The target was the autoproteolytic subunit of DNA polymerase V from Pantoea, part of an error-prone enzyme that copies past damaged DNA. Its site combined exposed strand edges with a largely hydrophobic surface bordered by charged side chains.

Target sequence: MSFHENEMLPDDTELTAFKRLKPKGFPSPANDYQESGIDLNKLLVGKAASTYFLRVEGDSMIEAQIYDGDLLIVDSSQIAGHGDVVIAAVDGEYKVRNLVEHPRLSLVAMNPAYRPIYINDATPLHIFGVVTYIISPAASRRNVRPG

Starting binder, 80 residues: PSQEYINEVLIDIVSFAVIFYREELKEEFGGHEFEIIGANVKYRVDDDDNLFVLAKLYFLNLDTGEIEIVPFRARAKLKN

The binder laid its first helix across target Leu43, Leu44, Phe53 and Tyr133, while its third strand paired with the target backbone at Ile134 and Ser136. All structures and outcomes described here were computed, and none was confirmed by experiment.

When I37V was introduced into the starting design, which served as the first lead, predicted binding was essentially unchanged. Ile37, on the binder's first strand, had rested against target Leu21, whereas the smaller valine only grazed target Leu40. That peripheral contact seemed to count for little, and the substitution was not kept.

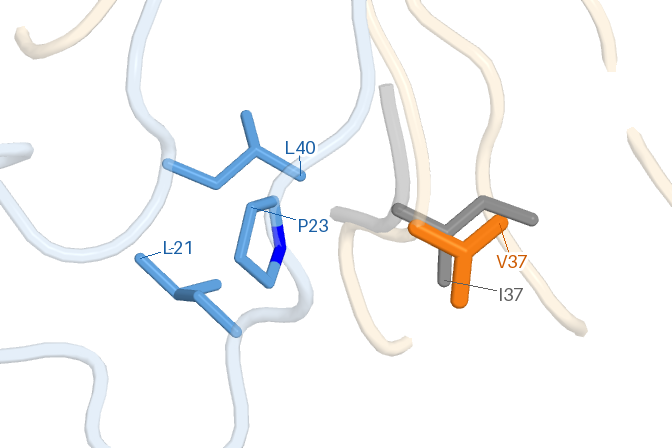
I37V near target Leu21, Pro23 and Leu40, with the old side chain gray, the new one orange and the target's residues blue. The close-ups each come from a single predicted structure, whose polar contacts are dashed; a bond that most other predictions lack is treated as absent in the text.

In the model, Y58I/F72L rendered the binder no more or less sticky. Position 58, on the second strand, had no stable target contact with either side chain. On the third strand, leucine merely brushed target Ile135, where Phe72 had packed. The binder shifted and its Tyr43 paired with the backbone of target Gln34, perhaps offsetting the looser fit. The lead stood.

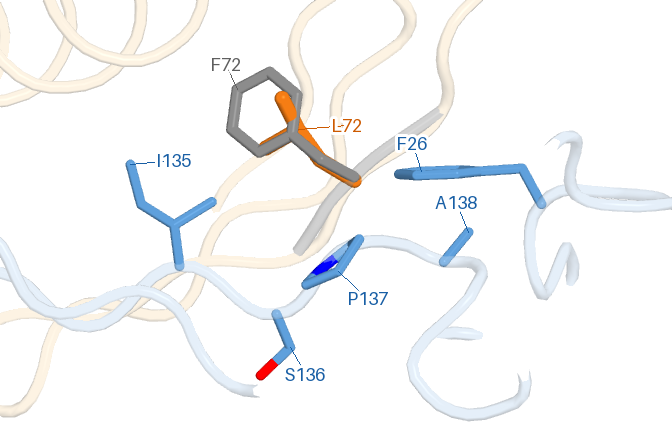
F72L near target Ile135, Ser136 and Ala138, with the old binder laid onto the new pose.

For F16D, the computed verdict was severe impairment. Phe16 projected from the binder's helix into a pocket formed by target Lys47, Thr51, Phe53, Ile73 and Tyr133. With aspartate, no reliable bound arrangement emerged. A short carboxylate would probably leave this mostly nonpolar pocket unfilled and be costly to strip of water. The variant was discarded.

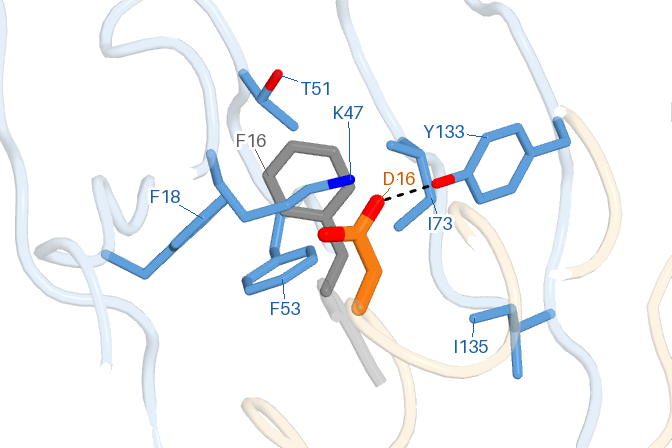
F16D with target Lys47, Thr51, Phe53, Ile73 and Tyr133.

The model estimated that F16Y/Y43H/A76Y did not appreciably change binding. Tyr16 kept all the phenylalanine's partners and added target Leu44, suggesting that the pocket accepted another aromatic ring. In a shifted pose, binder His43 hydrogen-bonded to target Gln34 and Ser36, and Tyr76 added target Thr132 to the alanine's contact with Tyr133. However, binder Val9 left target Tyr133, and binder Lys79 lost its salt bridge to target Asp84. Gains and losses may have cancelled, and none of the substitutions was retained.

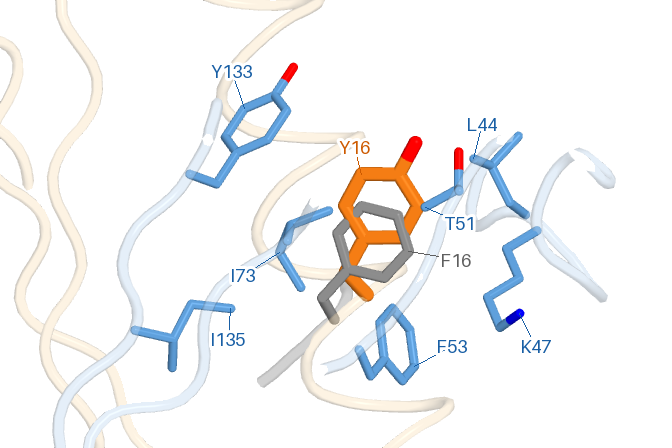
F16Y with target Leu44, Lys47, Phe53, Ile73 and Tyr133.

With Y21R/R22A/K79D, predicted binding deteriorated relative to the current lead. Binder Tyr21 had lightly touched target Ile135 to Pro137, but arginine at this helix position lay near the like charge of target Arg55. Reversing the charge of binder loop residue 79 removed the salt bridge to target Asp84, while position 22 made no lasting contact before or after. Either electrostatic change could have been responsible, and the set was rejected.

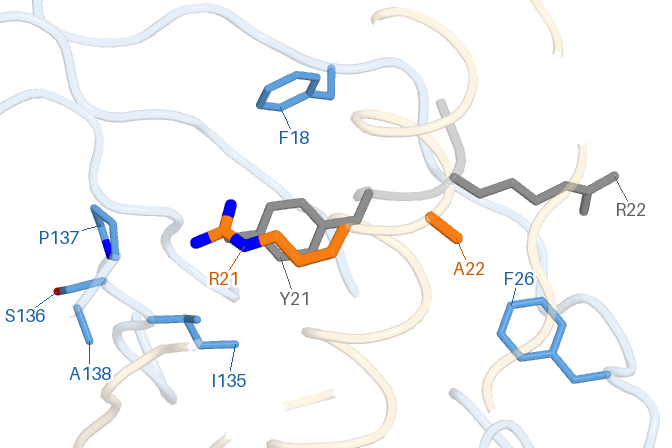
Y21R/R22A with target Ile135, Ser136 and Pro137.

Binding with F16V was expected to be poorer. Valine still reached target Phe53 and Ile73 and picked up Ile135, but lost Lys47, Thr51 and Tyr133. The binder's neighboring Ile19 and Phe20 also came away from target Phe53. Hydrophobicity alone was apparently insufficient without the reach of a ring, so Phe16 stayed.

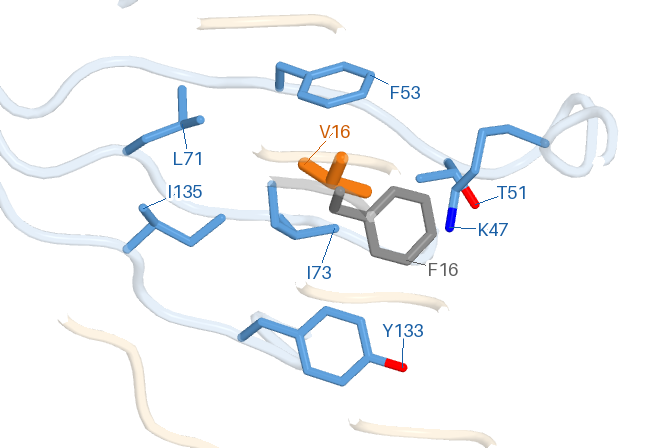
F16V with target Thr51, Phe53, Ile73, Tyr133 and Ile135.

When I11T/E66D/R75Q was introduced, computed binding remained about the same. Threonine only skimmed target Ile38 and Leu43, against which the helix's Ile11 had packed, and the shorter Asp66 lost the glutamate's hydrogen bond to target Asn143. Binder Gln75 preserved the arginine's hydrogen bonds to the backbone of target Ala64, Gln65 and Ile134, suggesting that these did not require a positive charge. The lead was unchanged.

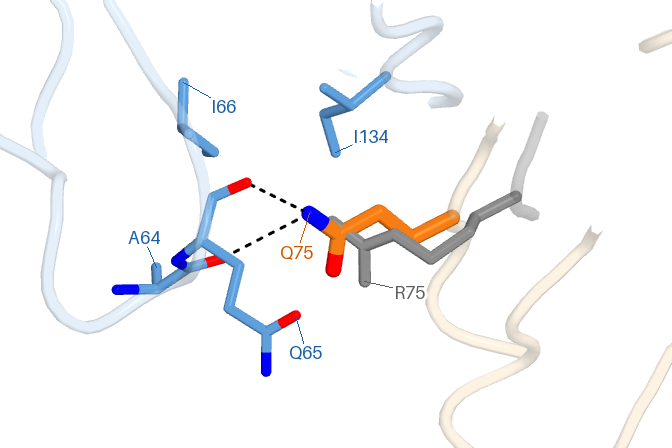
R75Q with target Ala64, Gln65 and Ile134.

V14F/F16L/I37V made the binder less sticky in the prediction. Despite its bulk, Phe14 made only glancing contact with target Leu43, where valine had packed. Leu16 held most of the pocket but lost target Thr51, and Val37 scarcely reached the target. As the pose moved, binder Glu68 also lost its salt bridge to target Arg141. Since I37V alone had been neutral, one or both helix substitutions were the likelier cause. The variant was set aside.

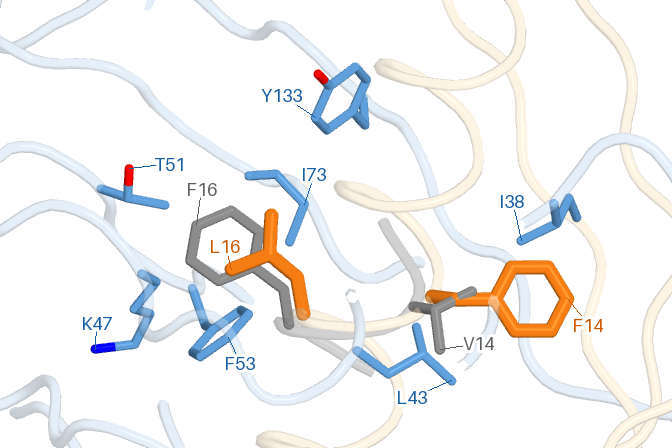
V14F/F16L with target Leu43, Lys47, Thr51, Phe53 and Tyr133.

For E66V/E68M, the predicted verdict was no real change. Both third-strand glutamates had hydrogen-bonded to target Asn143, and Glu68 had also paired with target Arg141. Their nonpolar replacements simply lay against the asparagine. Polar contacts near the target's C terminus thus appeared dispensable, possibly because water competed for them. The pair was not carried forward.

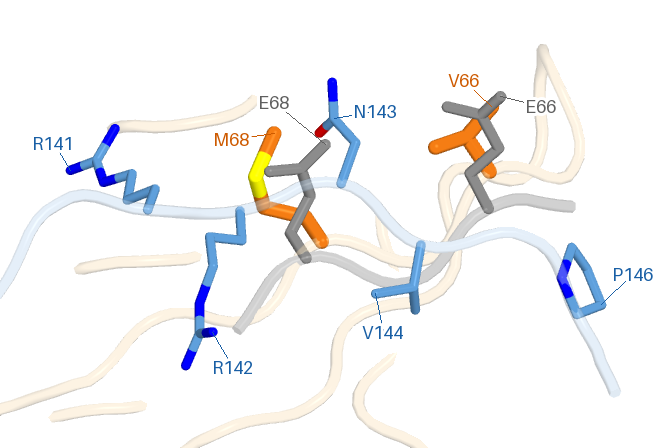
E66V/E68M with target Arg141 and Asn143.

The model estimated that D12E boosted binding. Longer by one methylene, the glutamate on the binder's helix kept the hydrogen bond and packing with target Tyr133 but gave up the aspartate's salt bridge to target Lys47. The binder resettled, with its Ile19 moving from target Leu44 to Val45 and Gly46, and its Val41 meeting target Ser36. The benefit may have come from this reseating, since residue 12 itself gained no contact. This variant became the current lead.

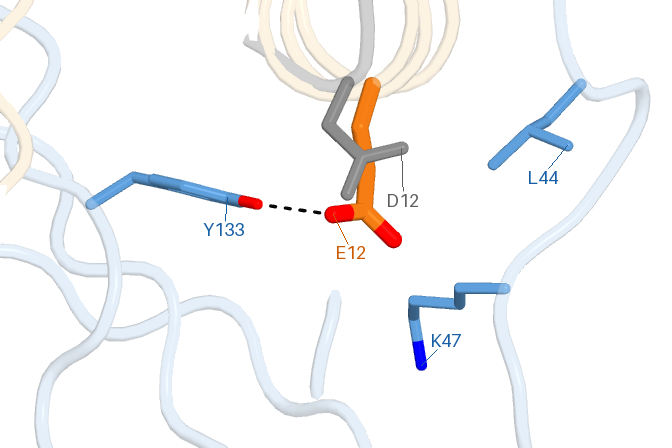
D12E with target Leu44, Lys47 and Tyr133.

With N7Q/K42L added, modelled binding improved over the current lead. Asn7, early in the binder's helix, had lacked a steady partner, whereas the longer glutamine hydrogen-bonded to target Ser36. On the first strand, Leu42 surrendered the lysine's salt bridge to target Glu35 but still packed against that residue and Tyr33, a ring plausibly suited to a nonpolar neighbor. The two contributions could not be separated, and both substitutions were carried forward.

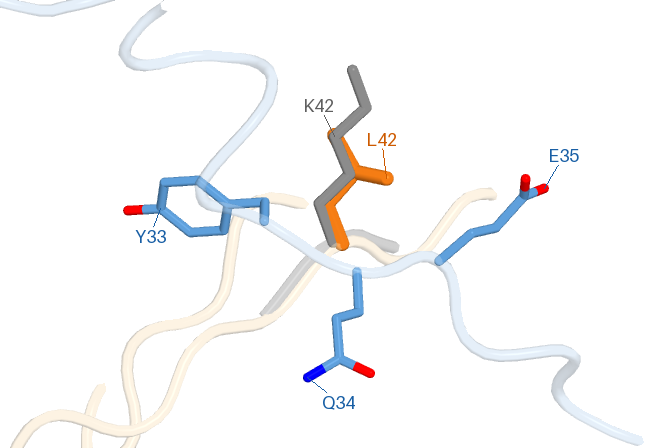
K42L with target Tyr33, Gln34 and Glu35.

Binding with A17Y/F20Y/L54I was predicted to be better. On the binder's helix, Tyr17 packed against target Ile135, which alanine had hardly reached. Tyr20 retained the phenylalanine's contacts with target Phe53 and Leu71 and added a hydrogen bond to Arg55, as befits a hydroxyl at the rim of a hydrophobic patch. Second-strand Ile54 lay on target Tyr33 as leucine had, and the adjusted pose brought binder Tyr21 against target Arg141. All three substitutions entered the current lead.

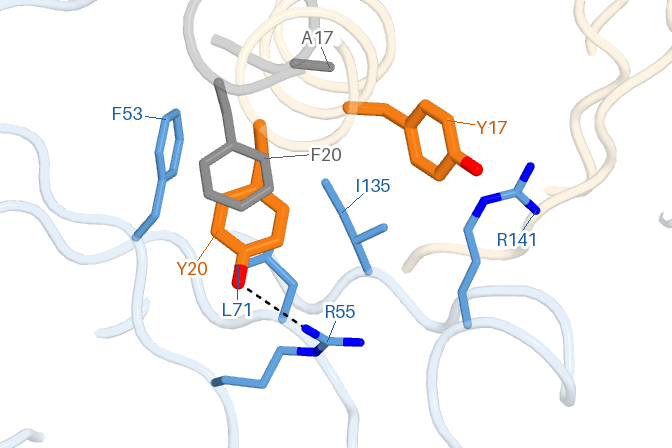
A17Y/F20Y with target Phe53, Arg55, Leu71 and Ile135.

When Y43L was introduced, predicted binding was greatly weakened. In the current lead, first-strand Tyr43 paired with the backbone of target Gln34, made a further hydrogen bond to it, and packed against it and Ser36. Leucine held no stable contact, and the displaced binder also lost the bond from its Gln7 to target Ser36. Because leucine can make the same backbone bonds, the tyrosine side chain probably helped hold the strands together, a role the earlier polar, aromatic histidine had seemed able to fill. Tyr43 was kept.

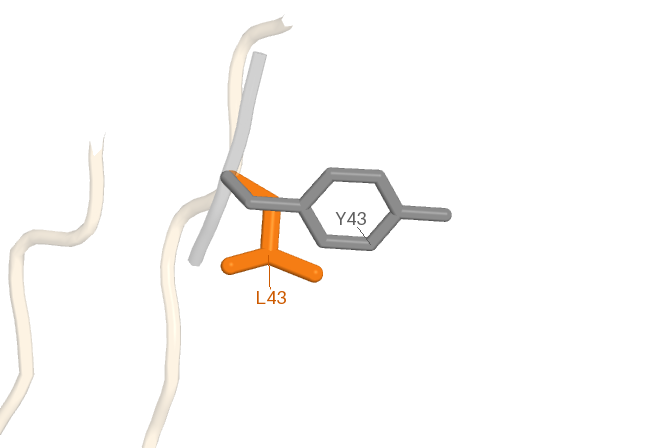
Y43L, with the old binder laid onto the new pose.

I19V/E24Q/P71S left the binder far less sticky in the model. The helix's Ile19 had covered target Val45, Gly46 and Phe53, while binder Glu24 and Pro71 had only grazed target Arg55 and Ala138, respectively. The variant yielded no dependable pose, so its contacts could not explain the result. Reduced packing at position 19 or a looser third strand without proline might have contributed. It was dropped.

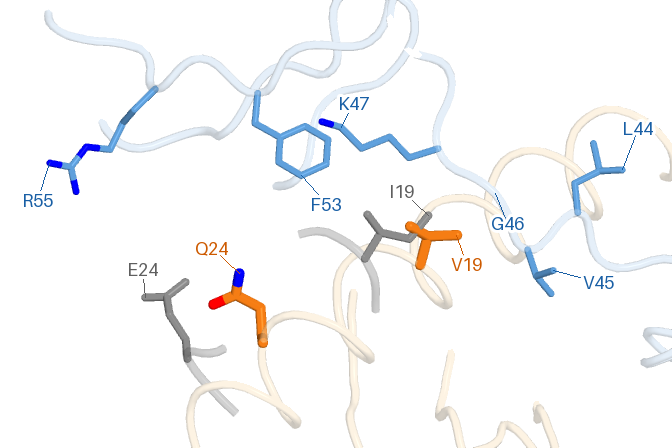
I19V/E24Q with target Val45, Gly46, Phe53 and Arg55.

For V41E, the computed verdict was a large impairment. Binder Val41 had paired with the backbone of target Ser36 and packed against Ile38. Glutamate instead paired with target Leu21 in an altered pose, and binder Gln7 and Ile11 lost contacts with target Ser36 and Leu43, respectively. A charge in place of a strand-favoring hydrophobic residue seemed incompatible with the lead's pairing, and valine remained.

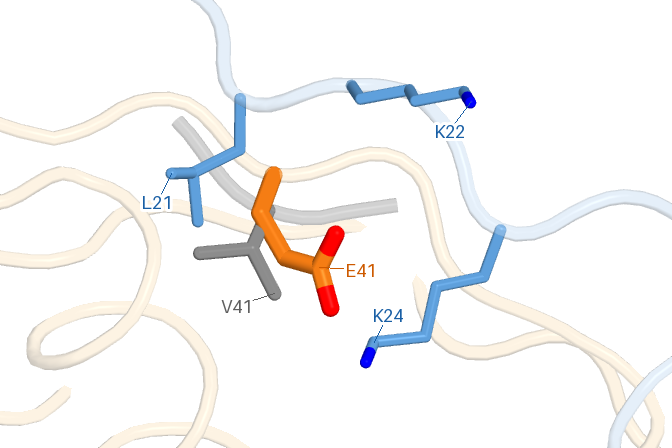
V41E with target Leu21, Lys22 and Lys24, the old binder laid onto the new pose.

The model estimated that the reversion I54L left binding about where it was. Both isomers packed against target Tyr33, although binder Tyr21 lost touch with target Arg141. The earlier gain from A17Y/F20Y/L54I therefore probably came from one or both tyrosines. The current lead kept Ile54.

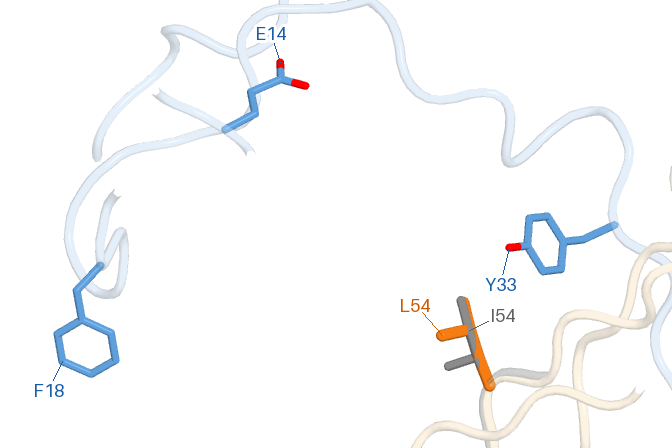
I54L with target Glu14, Phe18 and Tyr33.

With S15V/Y43L, predicted binding fell far below that of the current lead. Valine at helix position 15 packed against target Leu40 and Leu44 but could not reproduce the serine's hydrogen bond to the Leu44 backbone. Binder Leu43 again disengaged. Since Y43L alone had caused a large loss, the effect of S15V remained uncertain. The salt bridge from binder residue 12 to target Lys47 returned, as it had with Y43L and V41E, without rescuing the variant, which was rejected.

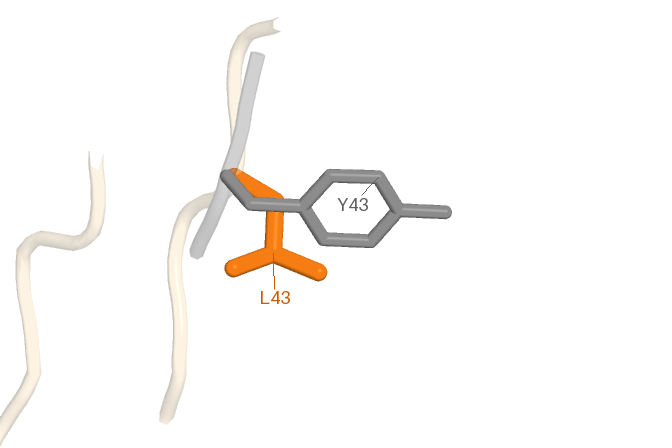
Y43L in the S15V/Y43L variant, with the old binder laid onto the new pose.

The best design overall carried N7Q/D12E/A17Y/F20Y/K42L/L54I. It was predicted to bind far better than the starting design, with a confidently modelled interface.

Final sequence: PSQEYIQEVLIEIVSFYVIYYREELKEEFGGHEFEIIGANVLYRVDDDDNLFVIAKLYFLNLDTGEIEIVPFRARAKLKN

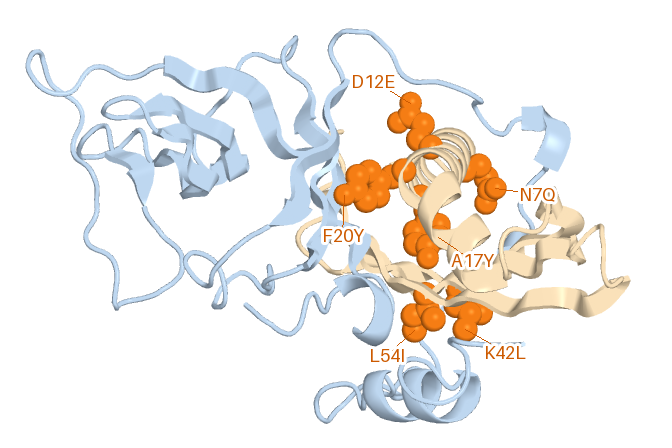
The final complex, with the target pale blue, the binder pale orange and side chains that differ from the start as orange spheres.

For this target, the predictions favored a helix anchored on the hydrophobic surface, with binder strands paired to target Gln34 and Ser36 on one side and Ile134 and Ser136 on the other. They called for an aromatic ring at binder position 16, in the pocket around target Phe53, Ile73 and Tyr133, and glutamate over aspartate at 12. On the first strand, they favored nonpolar Val41 and a polar aromatic side chain at 43. Gln7 with Leu42, and Tyr17 with Tyr20, were supported as pairs, while binder positions 37, 54, 66 and 68 tolerated the substitutions tried.

The clearest things to avoid were a small or charged residue at binder position 16, an acid at 41 and leucine at 43, with less certain warnings against a positive charge near target Arg55 and against trimming binder Ile19. Across these models, filled hydrophobic surfaces and intact strand pairing appeared to matter more than individual salt bridges.